# Antibody variants against a bacterial lactonase family protein

The target was a bacterial lactonase family protein, or possibly one domain of it: MGPGHLDPGPDHRLWRGRRRCARHNTPPSAALVFPRFAYVANKDDSSVSTYAVDATTGRLKYTGKVAAGGKPLSVTIDPNSRYAYVVNGQSNSSTVSQYTIGTDGHLTAMNPSSTVAAGKNSYAVTTTGSWQ

The starting antibody Fv, numbered sequentially along each chain, was: VH: QVQLVQSGAEVKKPGSSVKVSCKASGYTFTSSYIHWVRQAPGQGLEWMGWILPEDGDTQYNEKFKGRVTITADKSTSTAYMELSSLRSEDTAVYYCARYADLVLYWGQGTTVTVSS VL: DIQMTQSPSSLSASVGDRVTITCKASQNIGLVLAWYQQKPGKAPKSLISSATTLQSGVPSRFSGSGSGTDFTLTISSLQPEDFATYFCQQAYDDPYTFGQGTKVEIK

The predicted pose of the binder on its target:
């Protein structure tokens, strides 16, 4: 862990009850967002490979794959890790595959409507979070 | 339950046009491509084109591009296929089909007979 | 366009027989292959998506296999209601294309 974790947070004093402004917000620490699963779009295979992330080493362990549509090019995960989206980059009638993420990281195609229409030659998908 | 209900059978003379309707229900009409596929008697399936009802975008099979027009009406959840300059070889069953769940969901088909 | 070729074009079999139908793609299509059953005078009905995924309400005697360019539909014990024509269809890229069909006749 590098020096960038020096007494982090905009205001270490927030932990002491007599906090001033939140100027020293500690980001979630560098050990912070612990990745649990990884997903890889396989364009030629028309699938998504799934992996578990080792809690100690961060190494990937292959756990399986699920079907996607034609020419999958990109995977994104919603901010709460409940849903996954895969863009299928078909030339004129691209789609997005939609999945729920199980507690073991398994992807299950949504039902009904495991896909929705996109555009032409779609190649990337991303999600945003919102405060709710 | 997803349903695609097509208009009834038509008998047409050569040189005329036919317009087949396909009313969709049970899903969000604007979020799926609607395909049109025909099948001549005793023959296989021949793709004609698709529409995305959200924006009206289409793609046509080059064989039909000059004679086929595919449209959609979002307010009635209905897609249409019009084939002009009909010939006897256009005698076929015409299907609409929704692409979803990595498969096509088919309407019941509309028989179009072109005869003098 | 991706061409899909089925074999055989037709076959006759007895109730209880194992039936196999093959579908070959002119290029790699990964897993994006569907199988349909069509009975005379009826619209096609989906049987299998993504080469192997059985659709809801389809009897378990139907199964699919393959990836890439070579795919197989198997009926493990043919029933009288399985008399039909079977089509494969790719959706790897547009335009989506169909095999020419395999007619299965019951003896």
């Amino acid at each position: 862990m590098g020096p960038g974790h020096l007494d982090p947070g905009p205001d270490h004093r927030l932990w002491r009850g007599r906090r001033r402004c939140a100027r020293h917000n500690t980001p979630p620490s560098a050990a912070l967002v612990f990745p649990r699963f990884a997903y890889v779009a396989n364009k030629d295979d028309s699938s998504v490979s799934t992996y578990a992330v080792d809690a100690t080493t961060g190494r990937l362990k292959y756990t399986g794959k699920v079907a996607a549509g034609g020419k999958p090019l990109s995977v994104t995960i919603d901010p709460n890790s409940r849903y996954a989206y895969v863009v299928n980059g078909q030339s004129n009638s691209s789609t997005v595959s939609q999945y729920t993420i199980g507690t073991d990281g398994h992807l299950t195609a949504m039902n009904p409507s495991s896909t929705v229409a996109a555009g032409k030659n779609s190649y990337a998908v991303t999600t945003t979070g919102s405060w709710q | 339950q997803v349903q695609l209900v097509q208009s009834g059978a038509e008998v047409k003379k050569p040189g005329s046009s036919v317009k087949v309707s396909c009313k969709a229900s049970g899903y969000t009409f604007t979020s799926s491509y609607i395909h049109w596929v025909r099948q001549a008697p005793g023959q296989g399936l021949e793709w004609m084109g698709w529409i995305l009802p959200e924006d009206g975008d289409t793609q046509y099979n080059e064989k039909f591009k000059g004679r086929v027009t595919i449209t959609a009406d979002k307010s009635t959840s209905t897609a249409y296929m019009e084939l002009s300059s009909l010939r006897s070889e256009d005698t076929a069953v015409y299907y609409c089909a929704r692409y979803a769940d990595l498969v096509l969901y088919w309407g019941q088909g509309t028989t179009v007979t072109v005869s003098s | 366009d991706i061409q899909m070729t089925q074999s055989p074009s037709s076959l006759s079999a007895s109730v209880g027989d194992r039936v196999t139908i093959t579908c070959k793609a002119s290029q790699n299509i990964g897993l994006v292959l569907a199988w349909y059953q069509q009975k005379p005078g009826k619209a096609p009905k989906s049987l299998i998506s993504s080469a192997t995924t059985l659709q809801s309400g389809v009897p378990s005697r139907f199964s699919g296999s393959g990836s890439g360019t070579d795919f197989t539909l198997t009926i493990s014990s043919l029933q009288p209601e399985d008399f039909a024509t079977y089509f494969c269809q790719q959706a790897y890229d547009d335009p989506y294309t169909f095999g020419q069909g395999t007619k299965v006749e019951i003896k």

All structures and shifts in binding described here were predicted by computation, and none was checked experimentally.

## Heavy-chain Tyr33 to Leu, light-chain Leu31 to Met and Ala91 to Ser

The calculation disfavored this combination relative to the starting design. In CDR-H1, Tyr33 had lain against target Ser93, Ser94, Thr95 and Ala117 and hydrogen-bonded to the backbone of Ser94 and Ala118. Leucine, lacking the ring and hydroxyl, kept only the Ser93 contact. Light-chain Met31 lost the backbone bond to target Asp45, while Ser91 preserved the one to target Gln90. Losing the tyrosine was a plausible cost, though it was not tested alone.

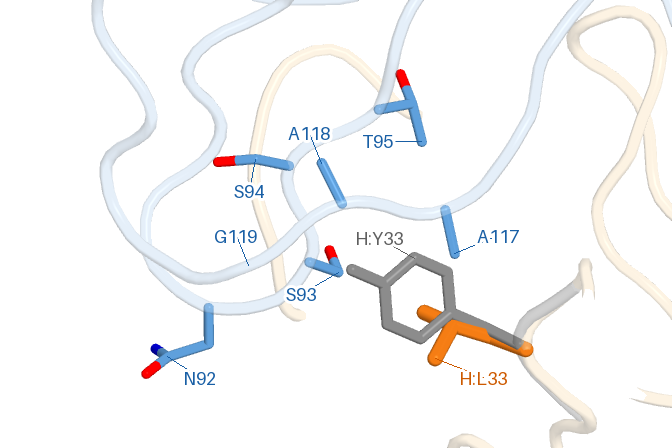
Heavy-chain Tyr33 to Leu near target Ser93, Ser94, Thr95 and Ala117, with the old side chain gray, the new one orange and target residues blue. Throughout, dashed lines are the polar contacts of just the one model drawn; the text goes by what most predictions agree on, which may be fewer bonds.

## Light-chain Val32 to Ala

This change was favored by the calculation and carried forward. Valine in CDR-L1 had rested on target Gly69, whereas alanine only grazed target Ser46 and Gly70. The smaller side chain may have let the loop settle differently: the backbones of light-chain Ile29 and Gly30 now bonded to target Ser46 and Asp44, respectively. Heavy-chain Tyr99 also reached target Thr95, although light-chain Asn28 and Ala91 lost their hydrogen bonds.

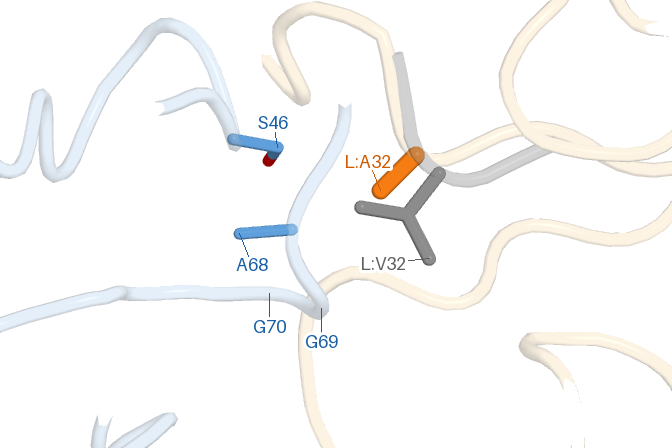
Light-chain Val32 to Ala beside target Ser46, Gly69 and Gly70.

## Light-chain Gly30 to Ser

Serine here was strongly disfavored against the best design so far. It touched target Asp45 and hydrogen-bonded to Ser46, but the backbone bonds from light-chain residues 29, 30 and 31 to the target all disappeared. Even a small side chain seemed to disturb the close approach of CDR-L1.

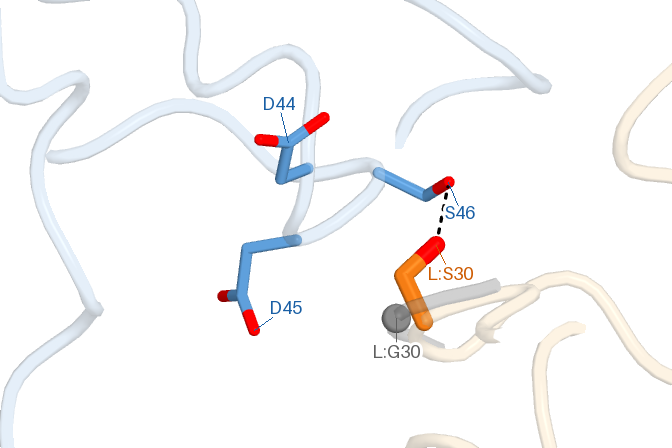
Light-chain Gly30 to Ser with target Asp44, Asp45 and Ser46.

## Heavy-chain Leu52 to Asn, Leu102 to Pro and Val103 to Gly

The calculation favored this variant, which became the best design so far. In CDR-H2, Asn52 exchanged leucine's nonpolar contact with target Ala117 for a hydrogen bond to the Ala118 backbone, a natural partner for an amide. In CDR-H3, Pro102 stayed against target Thr115 but left Ala68, and position 103 had no lasting contact before or after. Light-chain Tyr96 gained hydrogen bonds to target Ser93. All three changes were kept, and their contributions could not be separated.

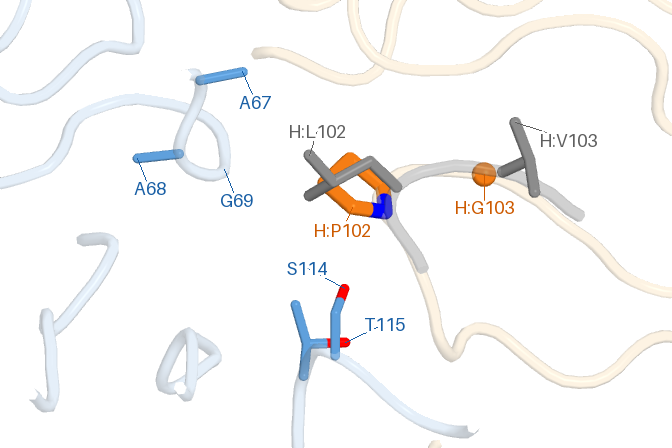
Heavy-chain Leu102 to Pro and Val103 to Gly near target Ala68 and Thr115.

## Heavy-chain Ala100 to His, light-chain Gly30 to Ser and Ser50 to Gly

Together these were heavily disfavored. His100 reached much further than alanine, bonding to target Pro112 and Ser114, but heavy-chain Asp101 lost its own bonds to that serine. Light-chain Gly50 gave up faint contacts with target Ala67 and Ala68, and Ser30 replaced glycine's backbone pairing with other contacts along target Asp44 to Ser46. Ser30 had already been costly alone, so the histidine could not be judged.

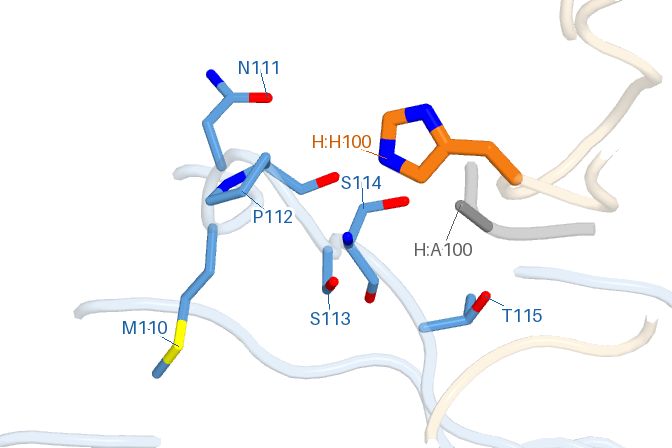
Heavy-chain Ala100 to His alongside target Pro112, Ser113 and Ser114.

## Light-chain Leu31 to Asn

The calculation came down strongly against asparagine. Leucine had covered target Ala67 while its backbone paired with target Asp45. The variant could not be placed reliably on the target, so its contacts were unknown, but a small polar amide was probably a poor cover for that alanine.

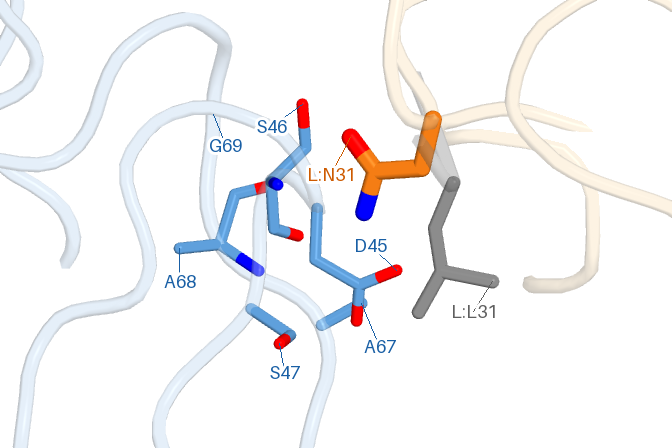
Light-chain Leu31 to Asn, overlaid on the earlier design's pose, near target Asp45 and Ala67.

## Heavy-chain Tyr99 to Leu and Ala100 to Ser, light-chain Tyr92 to Trp

This set was disfavored. In CDR-L3, Trp92 kept tyrosine's contacts with target Gly70 and Lys71 and spread onto Lys43, Asp44 and Ser46. However, heavy-chain Leu99 lost the contact with target Thr95, and Ser100, like alanine, only brushed the surface. The hydrogen bonds from heavy-chain Asn52 and light-chain Gly30 also went, so the larger ring's wider reach came with losses elsewhere.

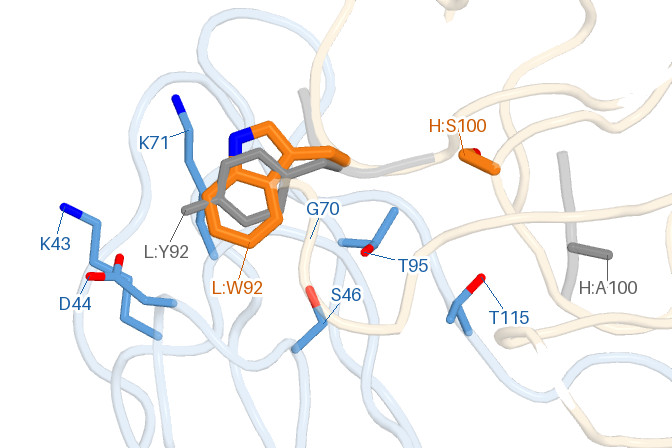
Light-chain Tyr92 to Trp and heavy-chain Ala100 to Ser, with target Lys43, Asp44, Lys71, Thr95 and Thr115.

## Light-chain Leu31 to Trp

Tryptophan was neither favored nor disfavored, and leucine stayed. The backbone bond to target Asp45 and the contact with Ala67 survived, and the ring extended over target Ser47, Lys65 and Val66. The site evidently had room for a large hydrophobic group, though the extra coverage brought no predicted gain.

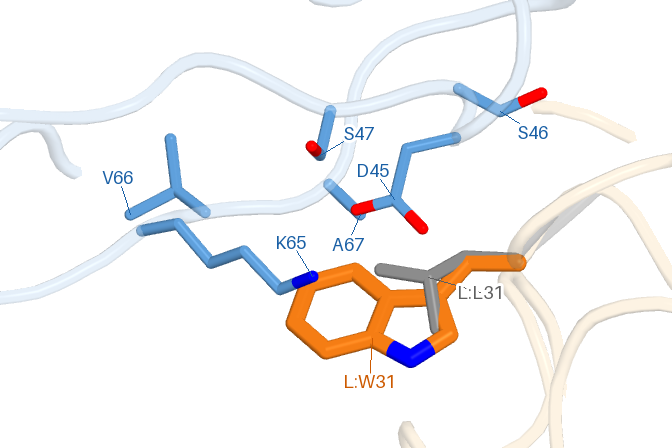
Light-chain Leu31 to Trp beside target Ser47, Lys65, Val66 and Ala67.

## Light-chain Asp94 to Ser

This change was sharply disfavored by the calculation. The CDR-L3 aspartate had hydrogen-bonded to both the backbone and side chains of target Asn92 and Ser93. No dependable model of the complex emerged with serine, whose short hydroxyl presumably could not replace a carboxylate accepting several bonds at once.

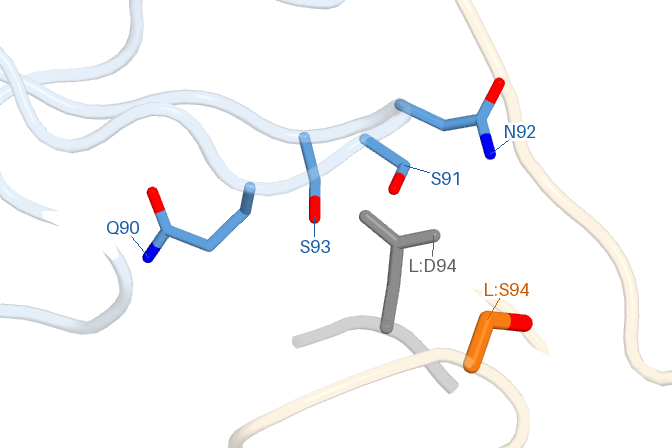
Light-chain Asp94 to Ser, superimposed on the earlier design's pose, with target Asn92 and Ser93.

## Heavy-chain Ser31 to Val

The calculation was essentially indifferent to valine, which was not kept. This CDR-H1 position retained its backbone pairing with target Ala117 and added a nonpolar contact with target Val116. Its main contribution appeared to come through the backbone, leaving the side chain relatively free.

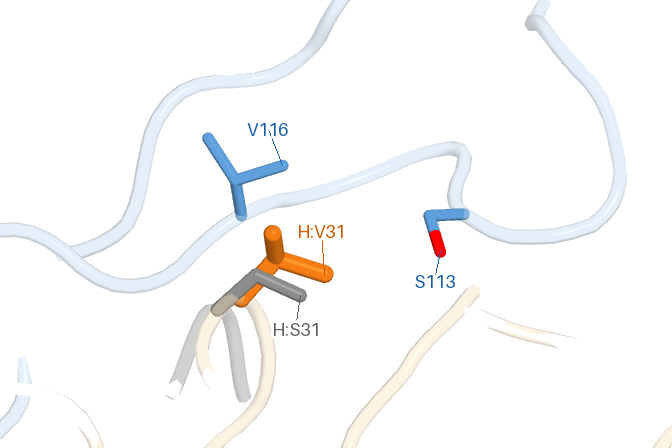
Heavy-chain Ser31 to Val near target Ser113 and Val116.

## Heavy-chain Ser31 to Ile and Asp101 to Gln, light-chain Tyr92 to Gln

The variant was disfavored. Heavy-chain Ile31 behaved much as valine had. Gln101 traded aspartate's side-chain bonds to target Ser114 for bonds to target Ala67, Gly69 and Ser97, holding Ser114 through its backbone instead. Light-chain Gln92 bonded to the backbone of target Lys43 and Lys71 but left Gly70, and light-chain Ile29 and Leu31 lost contacts too. The new hydrogen bonds apparently did not repay the losses, though no single change could be blamed.

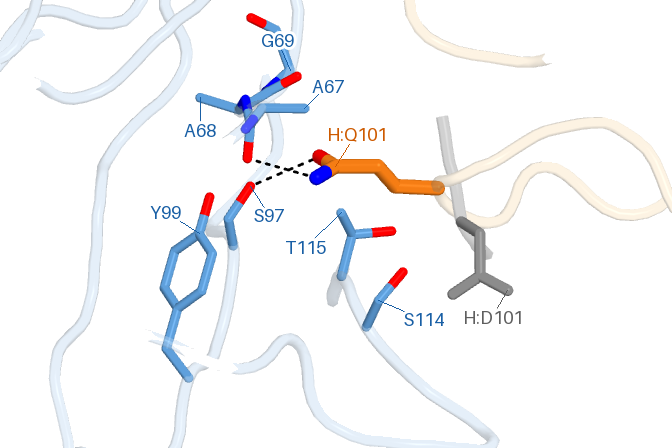
Heavy-chain Asp101 to Gln among target Ala67, Gly69, Ser97 and Ser114.

## Light-chain Leu31 to Glu

Glutamate was strongly disfavored and yielded no trustworthy binding geometry. It would have put a charge where leucine covered target Ala67, close to the acidic target Asp45. With asparagine also disfavored and tryptophan tolerated, the position appeared to need a hydrophobic side chain.

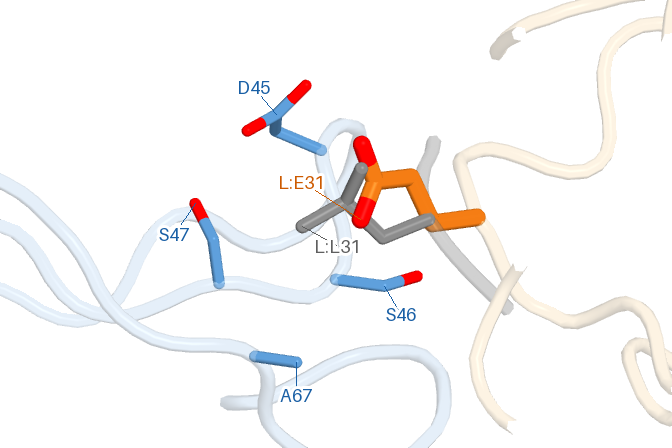
Light-chain Leu31 to Glu, placed on the earlier design's pose, near target Asp45 and Ala67.

## Light-chain Gly30 to Asn

The calculation disfavored this change by a wide margin. Glycine had paired with the backbone of target Asp44, in a short helical turn, but the asparagine variant had no reliable placement. As with serine, the likely problem was a lack of room or a backbone shape best suited to glycine.

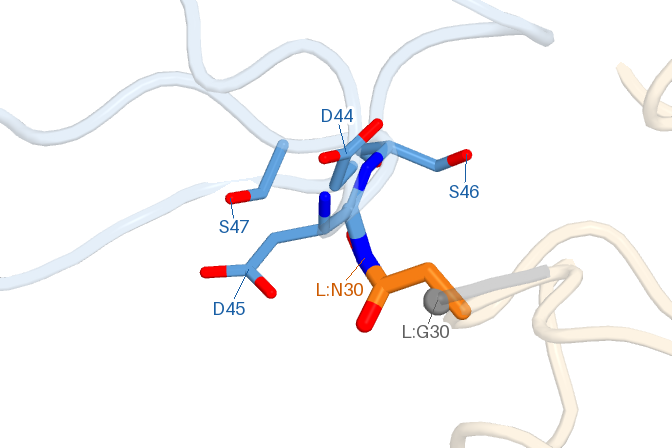
Light-chain Gly30 to Asn next to target Asp44, Asp45 and Ser46.

## Light-chain Asp94 to Glu

Glutamate was disfavored, though less severely than serine. It preserved the hydrogen bonds to target Asn92 and Ser93 and also touched Ser91. However, heavy-chain Gln59 lost contact with target Asn92, and light-chain Tyr96 lost its bond to the target Ser93 backbone. The carboxylate seemed to suit the site, while the extra methylene may have unsettled its neighbors.

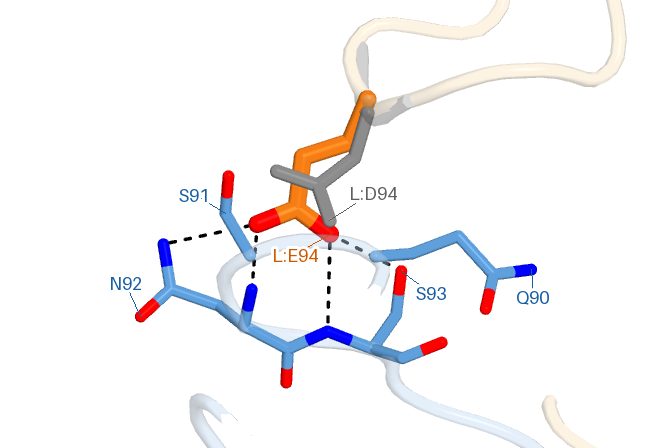
Light-chain Asp94 to Glu with target Ser91, Asn92 and Ser93.

## Light-chain Gly30 to Phe

Phenylalanine was heavily disfavored, and the complex could not be modelled with confidence. Small, polar and aromatic replacements had now all fared badly, suggesting that the backbone approach to target Asp44 depended on having no side chain here.

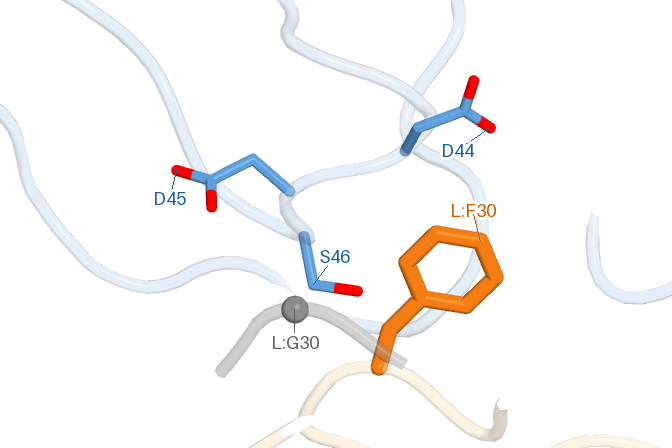
Light-chain Gly30 to Phe beside target Asp44, Asp45 and Ser46.

## Heavy-chain Ser31 to Gly, light-chain Ala91 to Pro and Asp94 to Phe

This combination was strongly disfavored. Heavy-chain Gly31 kept the backbone pairing with target Ala117, and light-chain Pro91 made a backbone bond to target Gln90, which alanine had only skimmed. Phe94 rested on target Asn92 but lost all of aspartate's hydrogen bonds. Given the single changes at position 94, losing the carboxylate was the likeliest cause.

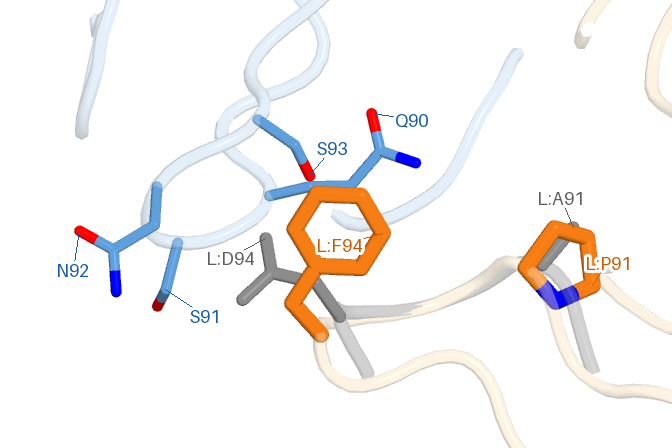
Light-chain Asp94 to Phe and Ala91 to Pro, with target Gln90, Asn92 and Ser93.

## The resulting design

The best design overall carried light-chain Val32 to Ala with heavy-chain Leu52 to Asn, Leu102 to Pro and Val103 to Gly. The calculation strongly favored it over the starting antibody and modelled its interface confidently.

Its sequence was: VH: QVQLVQSGAEVKKPGSSVKVSCKASGYTFTSSYIHWVRQAPGQGLEWMGWINPEDGDTQYNEKFKGRVTITADKSTSTAYMELSSLRSEDTAVYYCARYADPGLYWGQGTTVTVSS VL: DIQMTQSPSSLSASVGDRVTITCKASQNIGLALAWYQQKPGKAPKSLISSATTLQSGVPSRFSGSGSGTDFTLTISSLQPEDFATYFCQQAYDDPYTFGQGTKVEIK

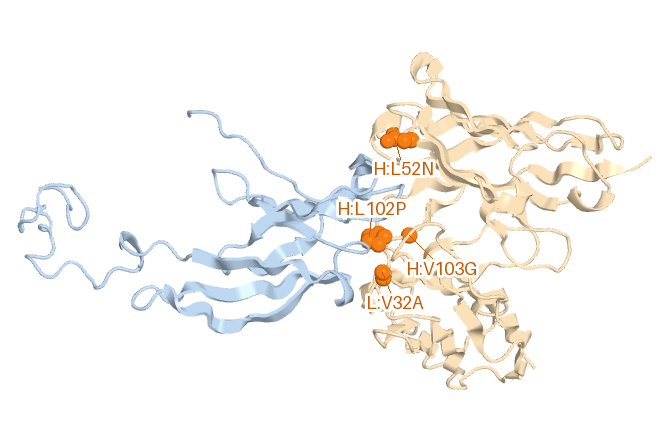
The whole final complex, with the target pale blue, the antibody pale orange and side chains that differ from the start as orange spheres.

## What the predictions favored against this target

Along target Asp44 to Ser46, the predictions favored close backbone pairing with CDR-L1: glycine at light-chain 30, a hydrophobic residue such as leucine or tryptophan at 31 to cover target Ala67, and a small alanine at 32. At target Asn92 and Ser93, they favored the short carboxylate of light-chain Asp94. Nearby, light-chain Tyr92 and Asp93 held target Lys71 by packing and a salt bridge, and Tyr96 bonded to target Gln90 and Ser93, although none was changed alone.

On the heavy chain, the favored design kept Tyr33 across target Ser93 to Thr95 and Ala117, Asp101 at target Ser114, and the untested salt bridge from Asp57 to target Lys120. Heavy-chain Asn52, Pro102 and Gly103 were supported only as a group, and position 31 tolerated valine.

The changes to avoid, by these predictions, were adding a side chain at light-chain 30, placing a polar or acidic one at 31, and removing or lengthening the carboxylate at 94. Extra contacts alone did not guarantee better predicted binding, especially when existing backbone hydrogen bonds were lost.